The target is a STAS domain-containing protein from Mycobacteriaceae, and the sequence here may be just one domain of it. The site is a largely hydrophobic patch of helical surface, bordered by loops that carry charged side chains.

Target sequence: MTEMLTNGAQTRPGSAALEFATEWRDIDLAVITVIGDVDAANTHRLLDYTLSKVLLCRRMILDLSHVGFFASDGYWMLKTLESRCAMADIEFNLIPGAHVGRVLQICRRADQHVL

The starting design is a 64-residue helical minibinder: PPQWLRDMIAEAWRSYADLERQLAEVEASPGADSPAGRRSKIQLRRQMKNALERLRKFEAMAAQ

Modelled complex:
């Protein structure tokens, strides 16, 4: 069964355009595609959306390869999501794409250097 | 229990209630017994089971 949620961004005041789509593969796999920009103003929307899907699946793929801008706030959102998936026994896989992958590499280096 | 755990429990209850409503809507629809309707009900029931399993796990963690 495939569930498509094509426009969550247009229903909330103050949010930049940020769109989510969920495709249910097999019975327990959620593939979430994110389109638009992720910044400090809207990272909470992405986290809330993904957490609502985490509870319904056993495996999740988060596809960020179509994200245009990805602020460092997104790094901390992803760390939170990974932790919640682990506690819920969800297999979490990320497809960052080249752009988000570069940002995550930078954020990981900075995170490790804080000590 | 930590706030994040309380939040996850609340989200699990909300998700379960939403799924119950969706299942009731499919069951009441004219196409409930079509191939698509049957697939929808199977998916919704599996999602409800998964949400309930997570809820039980989180409540057990909160009781420690």
């Amino acid at each position: 069964m495939t569930e498509m949620l094509t426009n969550g961004a247009q229903t909330r005041p103050g949010s930049a355009a940020l769109e989510f789509a969920t495709e249910w593969r097999d019975i327990d796999l959620a593939v979430i595609t994110v389109i638009g920009d992720v910044d400090a103003a809207n990272t909470h929307r992405l986290l809330d959306y993904t957490l609502s899907k985490v509870l319904l699946c056993r495996r999740m793929i988060l596809d960020l390869s179509h994200v245009g801008f990805f602020a460092s706030d997104g790094y901390w959102m992803l760390k939170t999501l990974e932790s919640r998936c682990a506690m819920a026994d969800i297999e979490f896989n990320l497809i960052p794409g080249a752009h988000v992958g570069r940002v995550l590499q930078i954020c990981r280096r900075a995170d490790q250097h804080v000590l | 229990p930590p706030q994040w755990l309380r939040d996850m429990i609340a989200e699990a209850w909300r998700s379960y209630a939403d799924l119950e409503r969706q299942l009731a809507e499919v069951e009441a629809s004219p196409g409930a017994d079509s191939p698509a309707g049957r697939r929808s009900k199977i998916q919704l029931r599996r999602q409800m089971k998964n949400a309930l399993e997570r809820l039980r796990k989180f409540e057990a963690m909160a009781a420690q």

All the structures and outcomes below are predicted by computation, and none has been measured.

At the start, the binder's first helix lays M8, E11 and A12 against target L55, with W4 on target R84 and M87. Its second helix runs from the target's I27/D28 loop, met by Q43, R46 and N50, toward target A88, met by R54 and F58. Each step is compared with the best design so far, which I'll call the template.

The first step, E53D, scores about level with the starting design. Binder E53 forms a salt bridge with target R58, whereas aspartate, one methylene shorter, holds no lasting contact. That bridge apparently contributes little, and the template stays as it is.

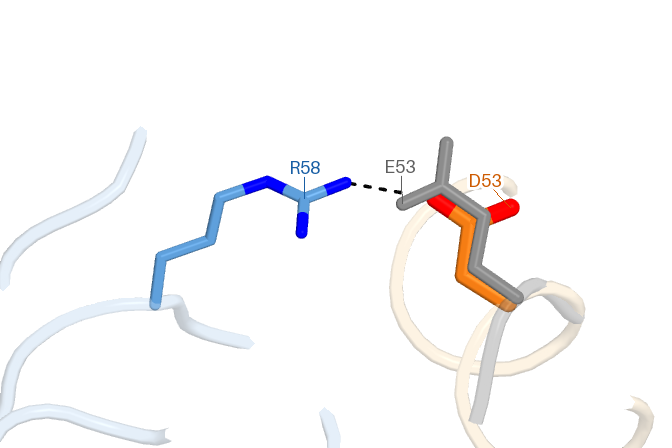
E53D beside target R58, with the old side chain in gray, the new one in orange and target residues in blue. In every panel, a dashed line is a polar contact in that particular model; only those that persist from model to model count as bonds in the text.

R54H also leaves the ranking about where it was. The arginine lies against target L55, A88 and I90 and hydrogen bonds to the backbone of C57 and A88. Histidine keeps the L55, I90 and C57 interactions, while binder K57 takes over the bond to A88 but comes near the like charge of target R58. Gains and losses may simply cancel.

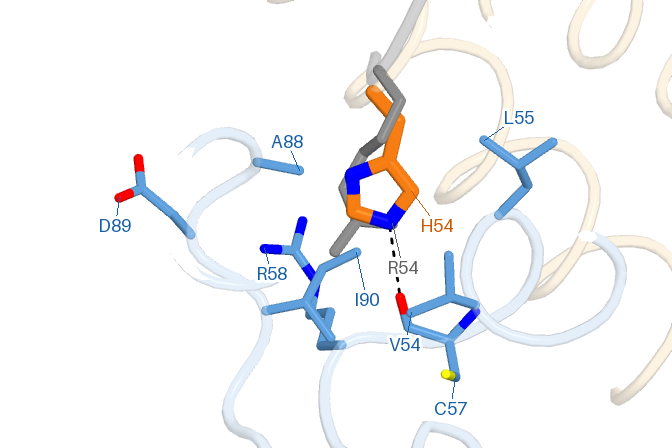
R54H among target L55, C57, A88 and I90.

With R54N, the design ranks alongside the template. Asparagine gives up the arginine's contacts with target C57, A88 and I90, stays against L55, and hydrogen bonds to the L55 backbone and to R58. Binder N50 also settles against target C57 and R58. A long, charged side chain seems unnecessary here, though the template keeps R54 for this round.

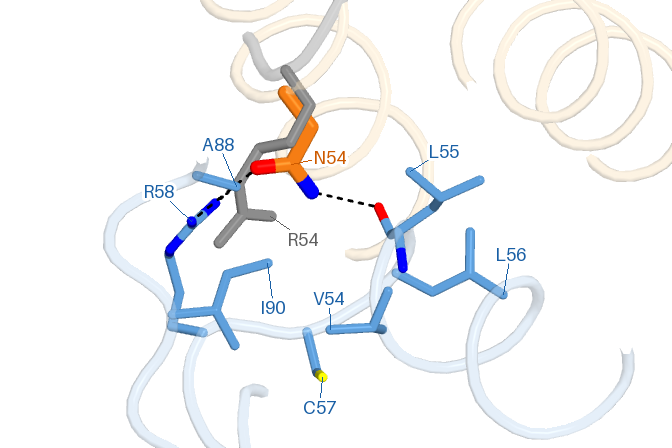
R54N with target L55, C57, R58 and their neighbors.

Next comes E11S/S40L, which scores much the same as the template. Binder E11 rests on target L55, and the smaller serine only grazes it. Position 40 has no persistent contact as either serine or leucine. Neither change is carried forward.

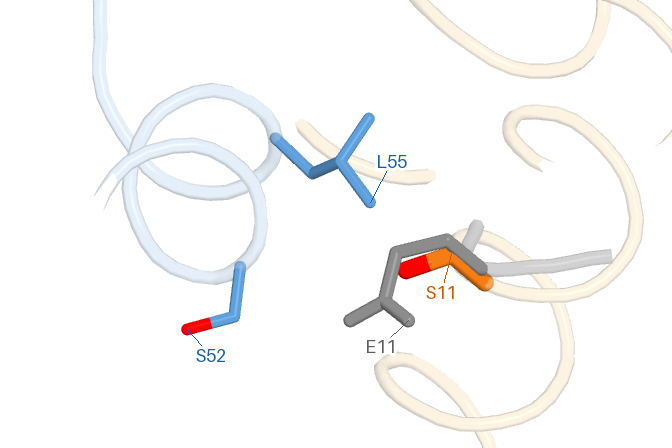
E11S next to target S52 and L55.

R46H/R54P ranks far lower. The binder can no longer be placed reliably, so there are no new contacts to read. The pair removes R46's salt bridge to target D28 and puts proline within the second helix, where its missing backbone NH could disrupt the fold. Either could be responsible, and this step cannot separate them.

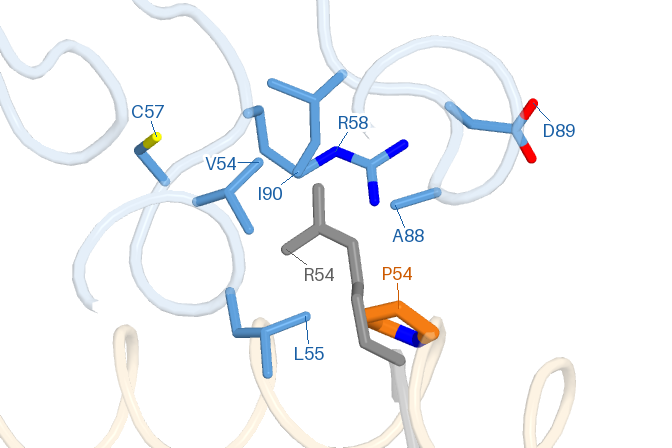
R54P shown with target L55, C57, A88 and I90.

Q43W scores far below the template. Binder Q43 sits against target M1 and I27 and hydrogen bonds to the I27 backbone. With tryptophan, the prediction finds no convincing arrangement of the complex, plausibly because the large indole does not fit beside this loop.

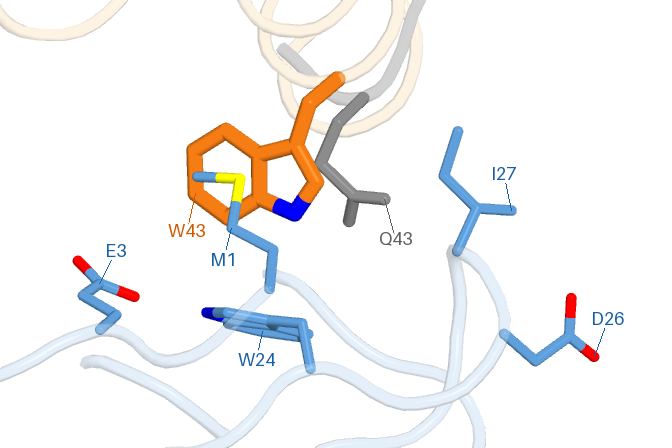
Q43W near target M1, W24, D26 and I27.

A12F, on the first helix, ranks lower than the template. The alanine's methyl group lies directly on target L55, and with phenylalanine the binder's position becomes uncertain. A hydrophobic partner does not always have room for a bigger hydrophobe, and the ring probably crowds this close approach.

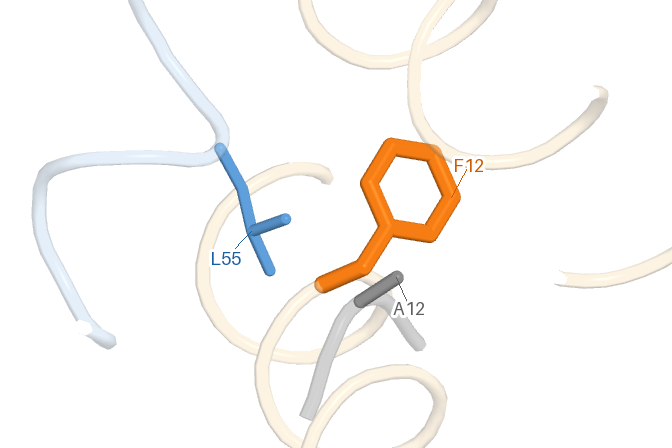
A12F opposite target L55.

Q43H scores on a par with the template and is not kept. Histidine loses the glutamine's backbone hydrogen bond and its contact with target M1, but lies against W24 and I27. Taken with the tryptophan result, this suggests that a moderate size matters more at position 43 than that particular bond.

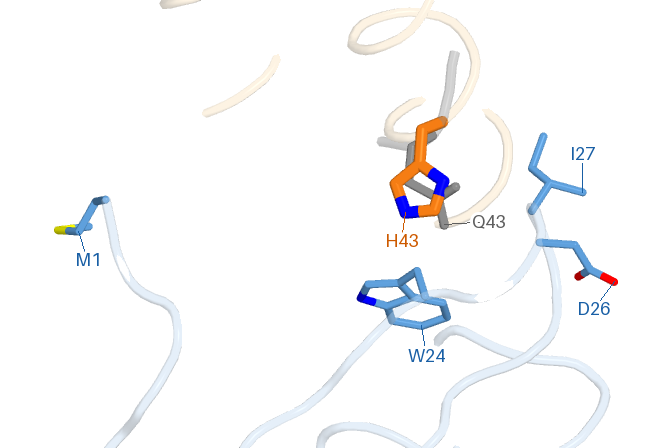
Q43H alongside target M1, W24 and I27.

R46F puts the design below the template. Arginine lies along target I27 and D28 and pairs its charge with D28, while the phenylalanine variant yields no dependable model of the complex. Losing the salt bridge is a likely cause, even though the change also removes a positive charge from near target R58.

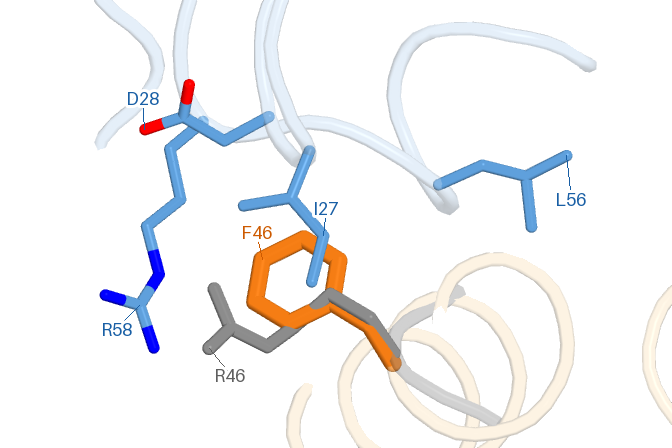
R46F with target I27, D28, L56 and R58.

S40L on its own makes no real difference to the ranking. Here the leucine reaches target M1, where serine had no regular partner. Touching the end of the target chain seems to be worth little, and S40 stays.

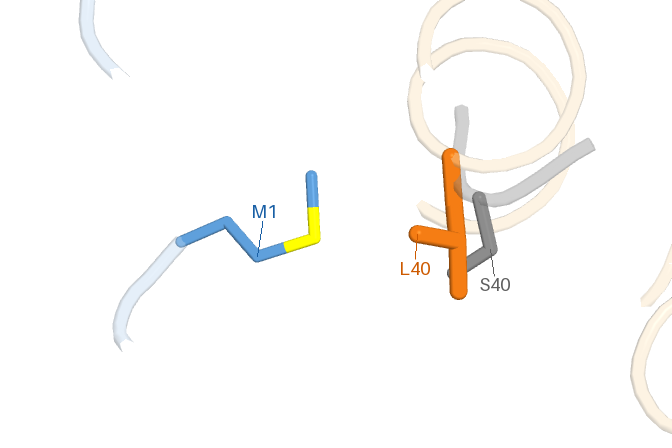
S40L and target M1.

R54S ranks higher and becomes the new template. Serine trades all of the arginine's contacts for a hydrogen bond to target R58. Binder N50 gains contact with target C57 and R58, and the like-charge neighbor of R58 is now binder K57 instead of R46. A small residue may let the helix seat more comfortably, but asparagine made much the same rearrangement without a gain, so the contacts do not fully explain the result.

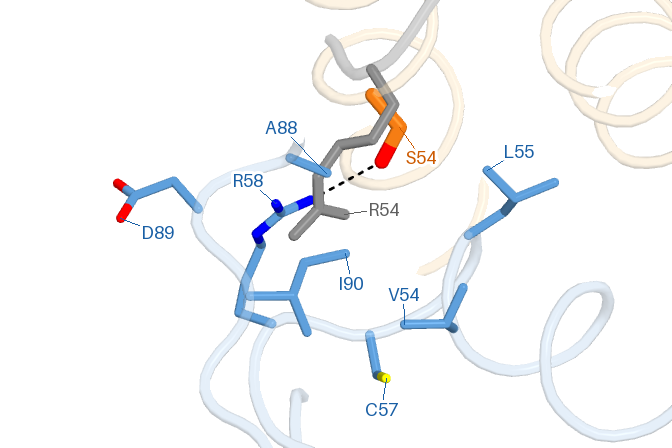
R54S amid target L55, C57, R58 and A88.

E11L scores far above that template and is carried forward with R54S. Glutamate touched only target L55, whereas leucine covers L51, S52 and L55. Elsewhere, binder M8 picks up target R84, and binder F58 leaves L55. The likely benefit is that a branched nonpolar side chain now buries the target's leucines, which a carboxylate cannot do without paying to shed water.

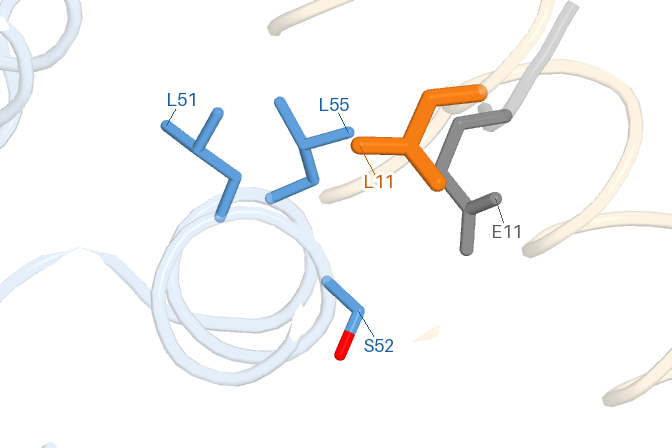
E11L against target L51, S52 and L55.

N50I ranks far below the new template. Binder N50 hydrogen bonds to target D28 and to the backbone of L56. Isoleucine still fits against L56, C57 and R58 but can make neither bond, and binder Q43 loses its own bond to the target I27 backbone. Filling the space is apparently not enough when the target's polar groups go without a partner.

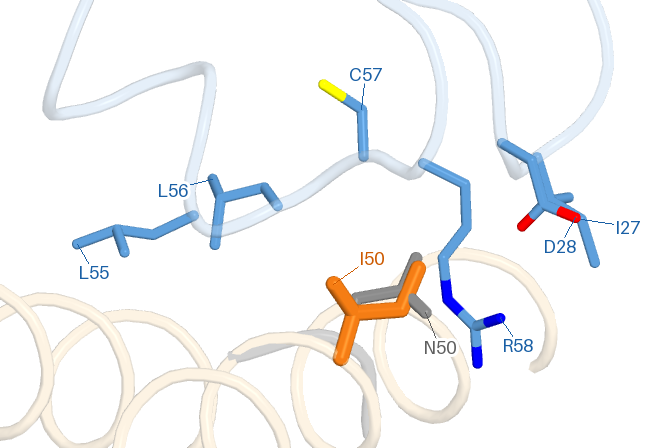
N50I with target D28, L56, C57 and R58.

With F58S, the design scores below the template. The phenylalanine rested on target A88, while the serine meets L55 in a shifted binding position. Binder M8, A12 and S15 gain contacts with target V54, L56 and S52 respectively, but L11 comes off target L55 and Q43 loses its bond to I27. The ring may help hold the binder in register.

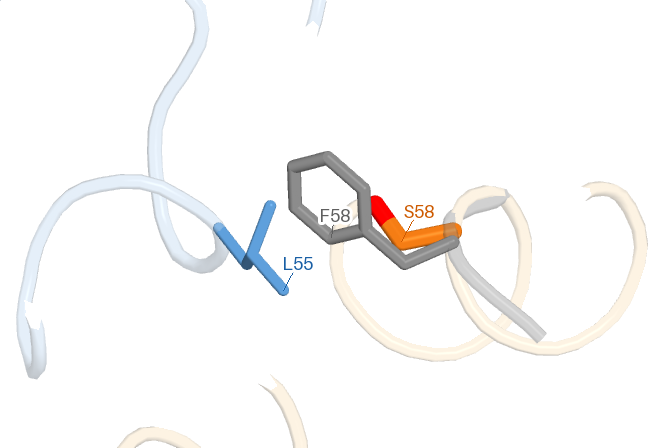
F58S beside target L55, with the old binder superimposed on the new pose.

N50E ranks far lower than the template, and no trustworthy placement of the binder emerges. Asparagine's amide can donate hydrogen bonds to target D28 and the L56 backbone. Glutamate ordinarily cannot, and it would set a negative charge beside D28. As with isoleucine, the missing donor is a plausible cause.

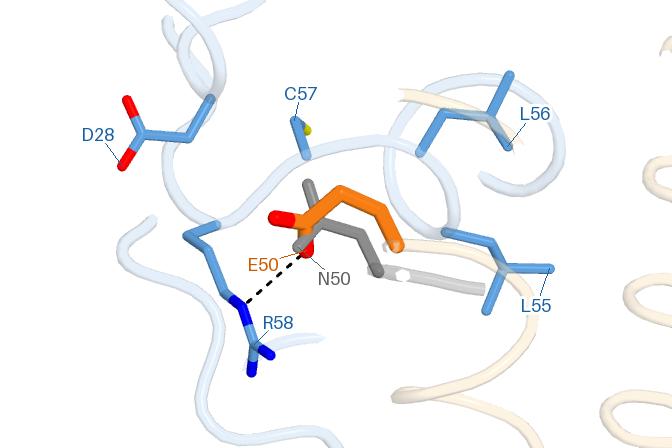
N50E near target D28, L56 and R58.

The pair M8F/R46Y scores far below the template. Phenylalanine touches the same target residues as methionine did, namely L51, L55 and R84. Tyrosine remains on target I27 and D28 without the salt bridge, and binder N50 loses its bond to D28 as well. Given the R46F result, I suspect the losses at D28, but M8F is never tested alone and may share the blame.

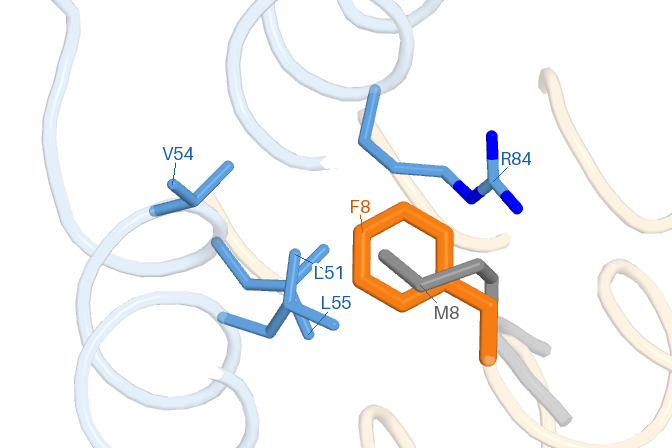
M8F among target L51, V54, L55 and R84.

A12P/W13K ranks higher, and both changes join the template. Alanine by now only brushes target L55, while proline sits against it. Position 13 makes no stable contact before or after. Binder S54 gains contact with L55 and a hydrogen bond to its backbone as binder A51 loses one, and F58 reaches target M87. Proline's compact ring may fit where phenylalanine's seemingly did not, despite its usual cost in a helix, but neither change can be credited separately.

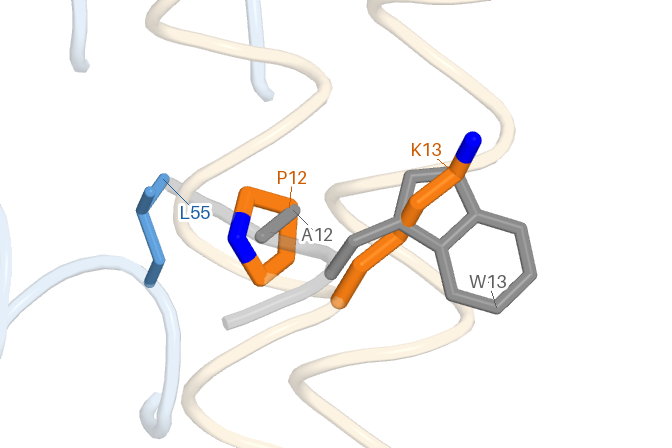
A12P/W13K shown with target L55.

The best design overall is therefore E11L/A12P/W13K/R54S, which ranks far above the start and has a confidently predicted interface.

Final sequence: PPQWLRDMIALPKRSYADLERQLAEVEASPGADSPAGRRSKIQLRRQMKNALESLRKFEAMAAQ

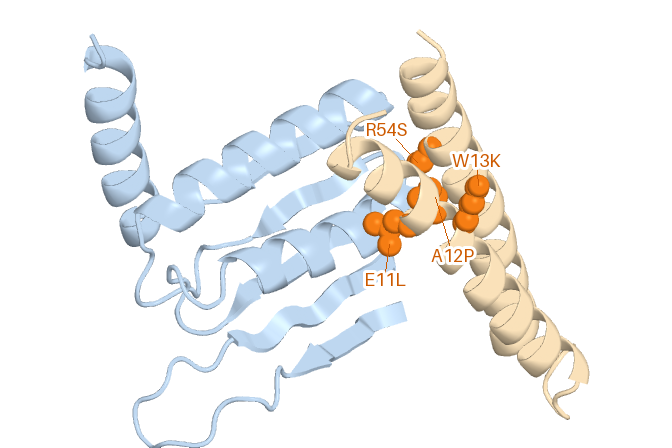
The whole final complex, with the target in pale blue, the binder in pale orange and the side chains that differ from the start as orange spheres.

For this target, the predictions favor a nonpolar face over L51 and L55. Leucine at binder position 11 is the best-supported choice, flanked by M8 and a compact residue at 12, either alanine or, in combination with K13, proline. Binder W4, F58 and M61 cover the target helix bearing R84, M87 and A88, and at 58 the aromatic ring ranks above serine. Binder L19 and Q47 lie on target L56, though neither is varied here.

Along the loops, the predictions favor matched polar groups. Target D28 is best served by a positive R46 and a hydrogen-bond-donating N50, which also bonds to the target's L56 backbone. Serine ranks highest of the residues tried at binder position 54, position 43 accepts glutamine or histidine, and the changes tried at 40 and 53 matter little. The things to avoid are large aromatics at 12 and 43, an aromatic in place of R46, a nonpolar or acidic residue at 50 and, on less direct evidence, proline at 54.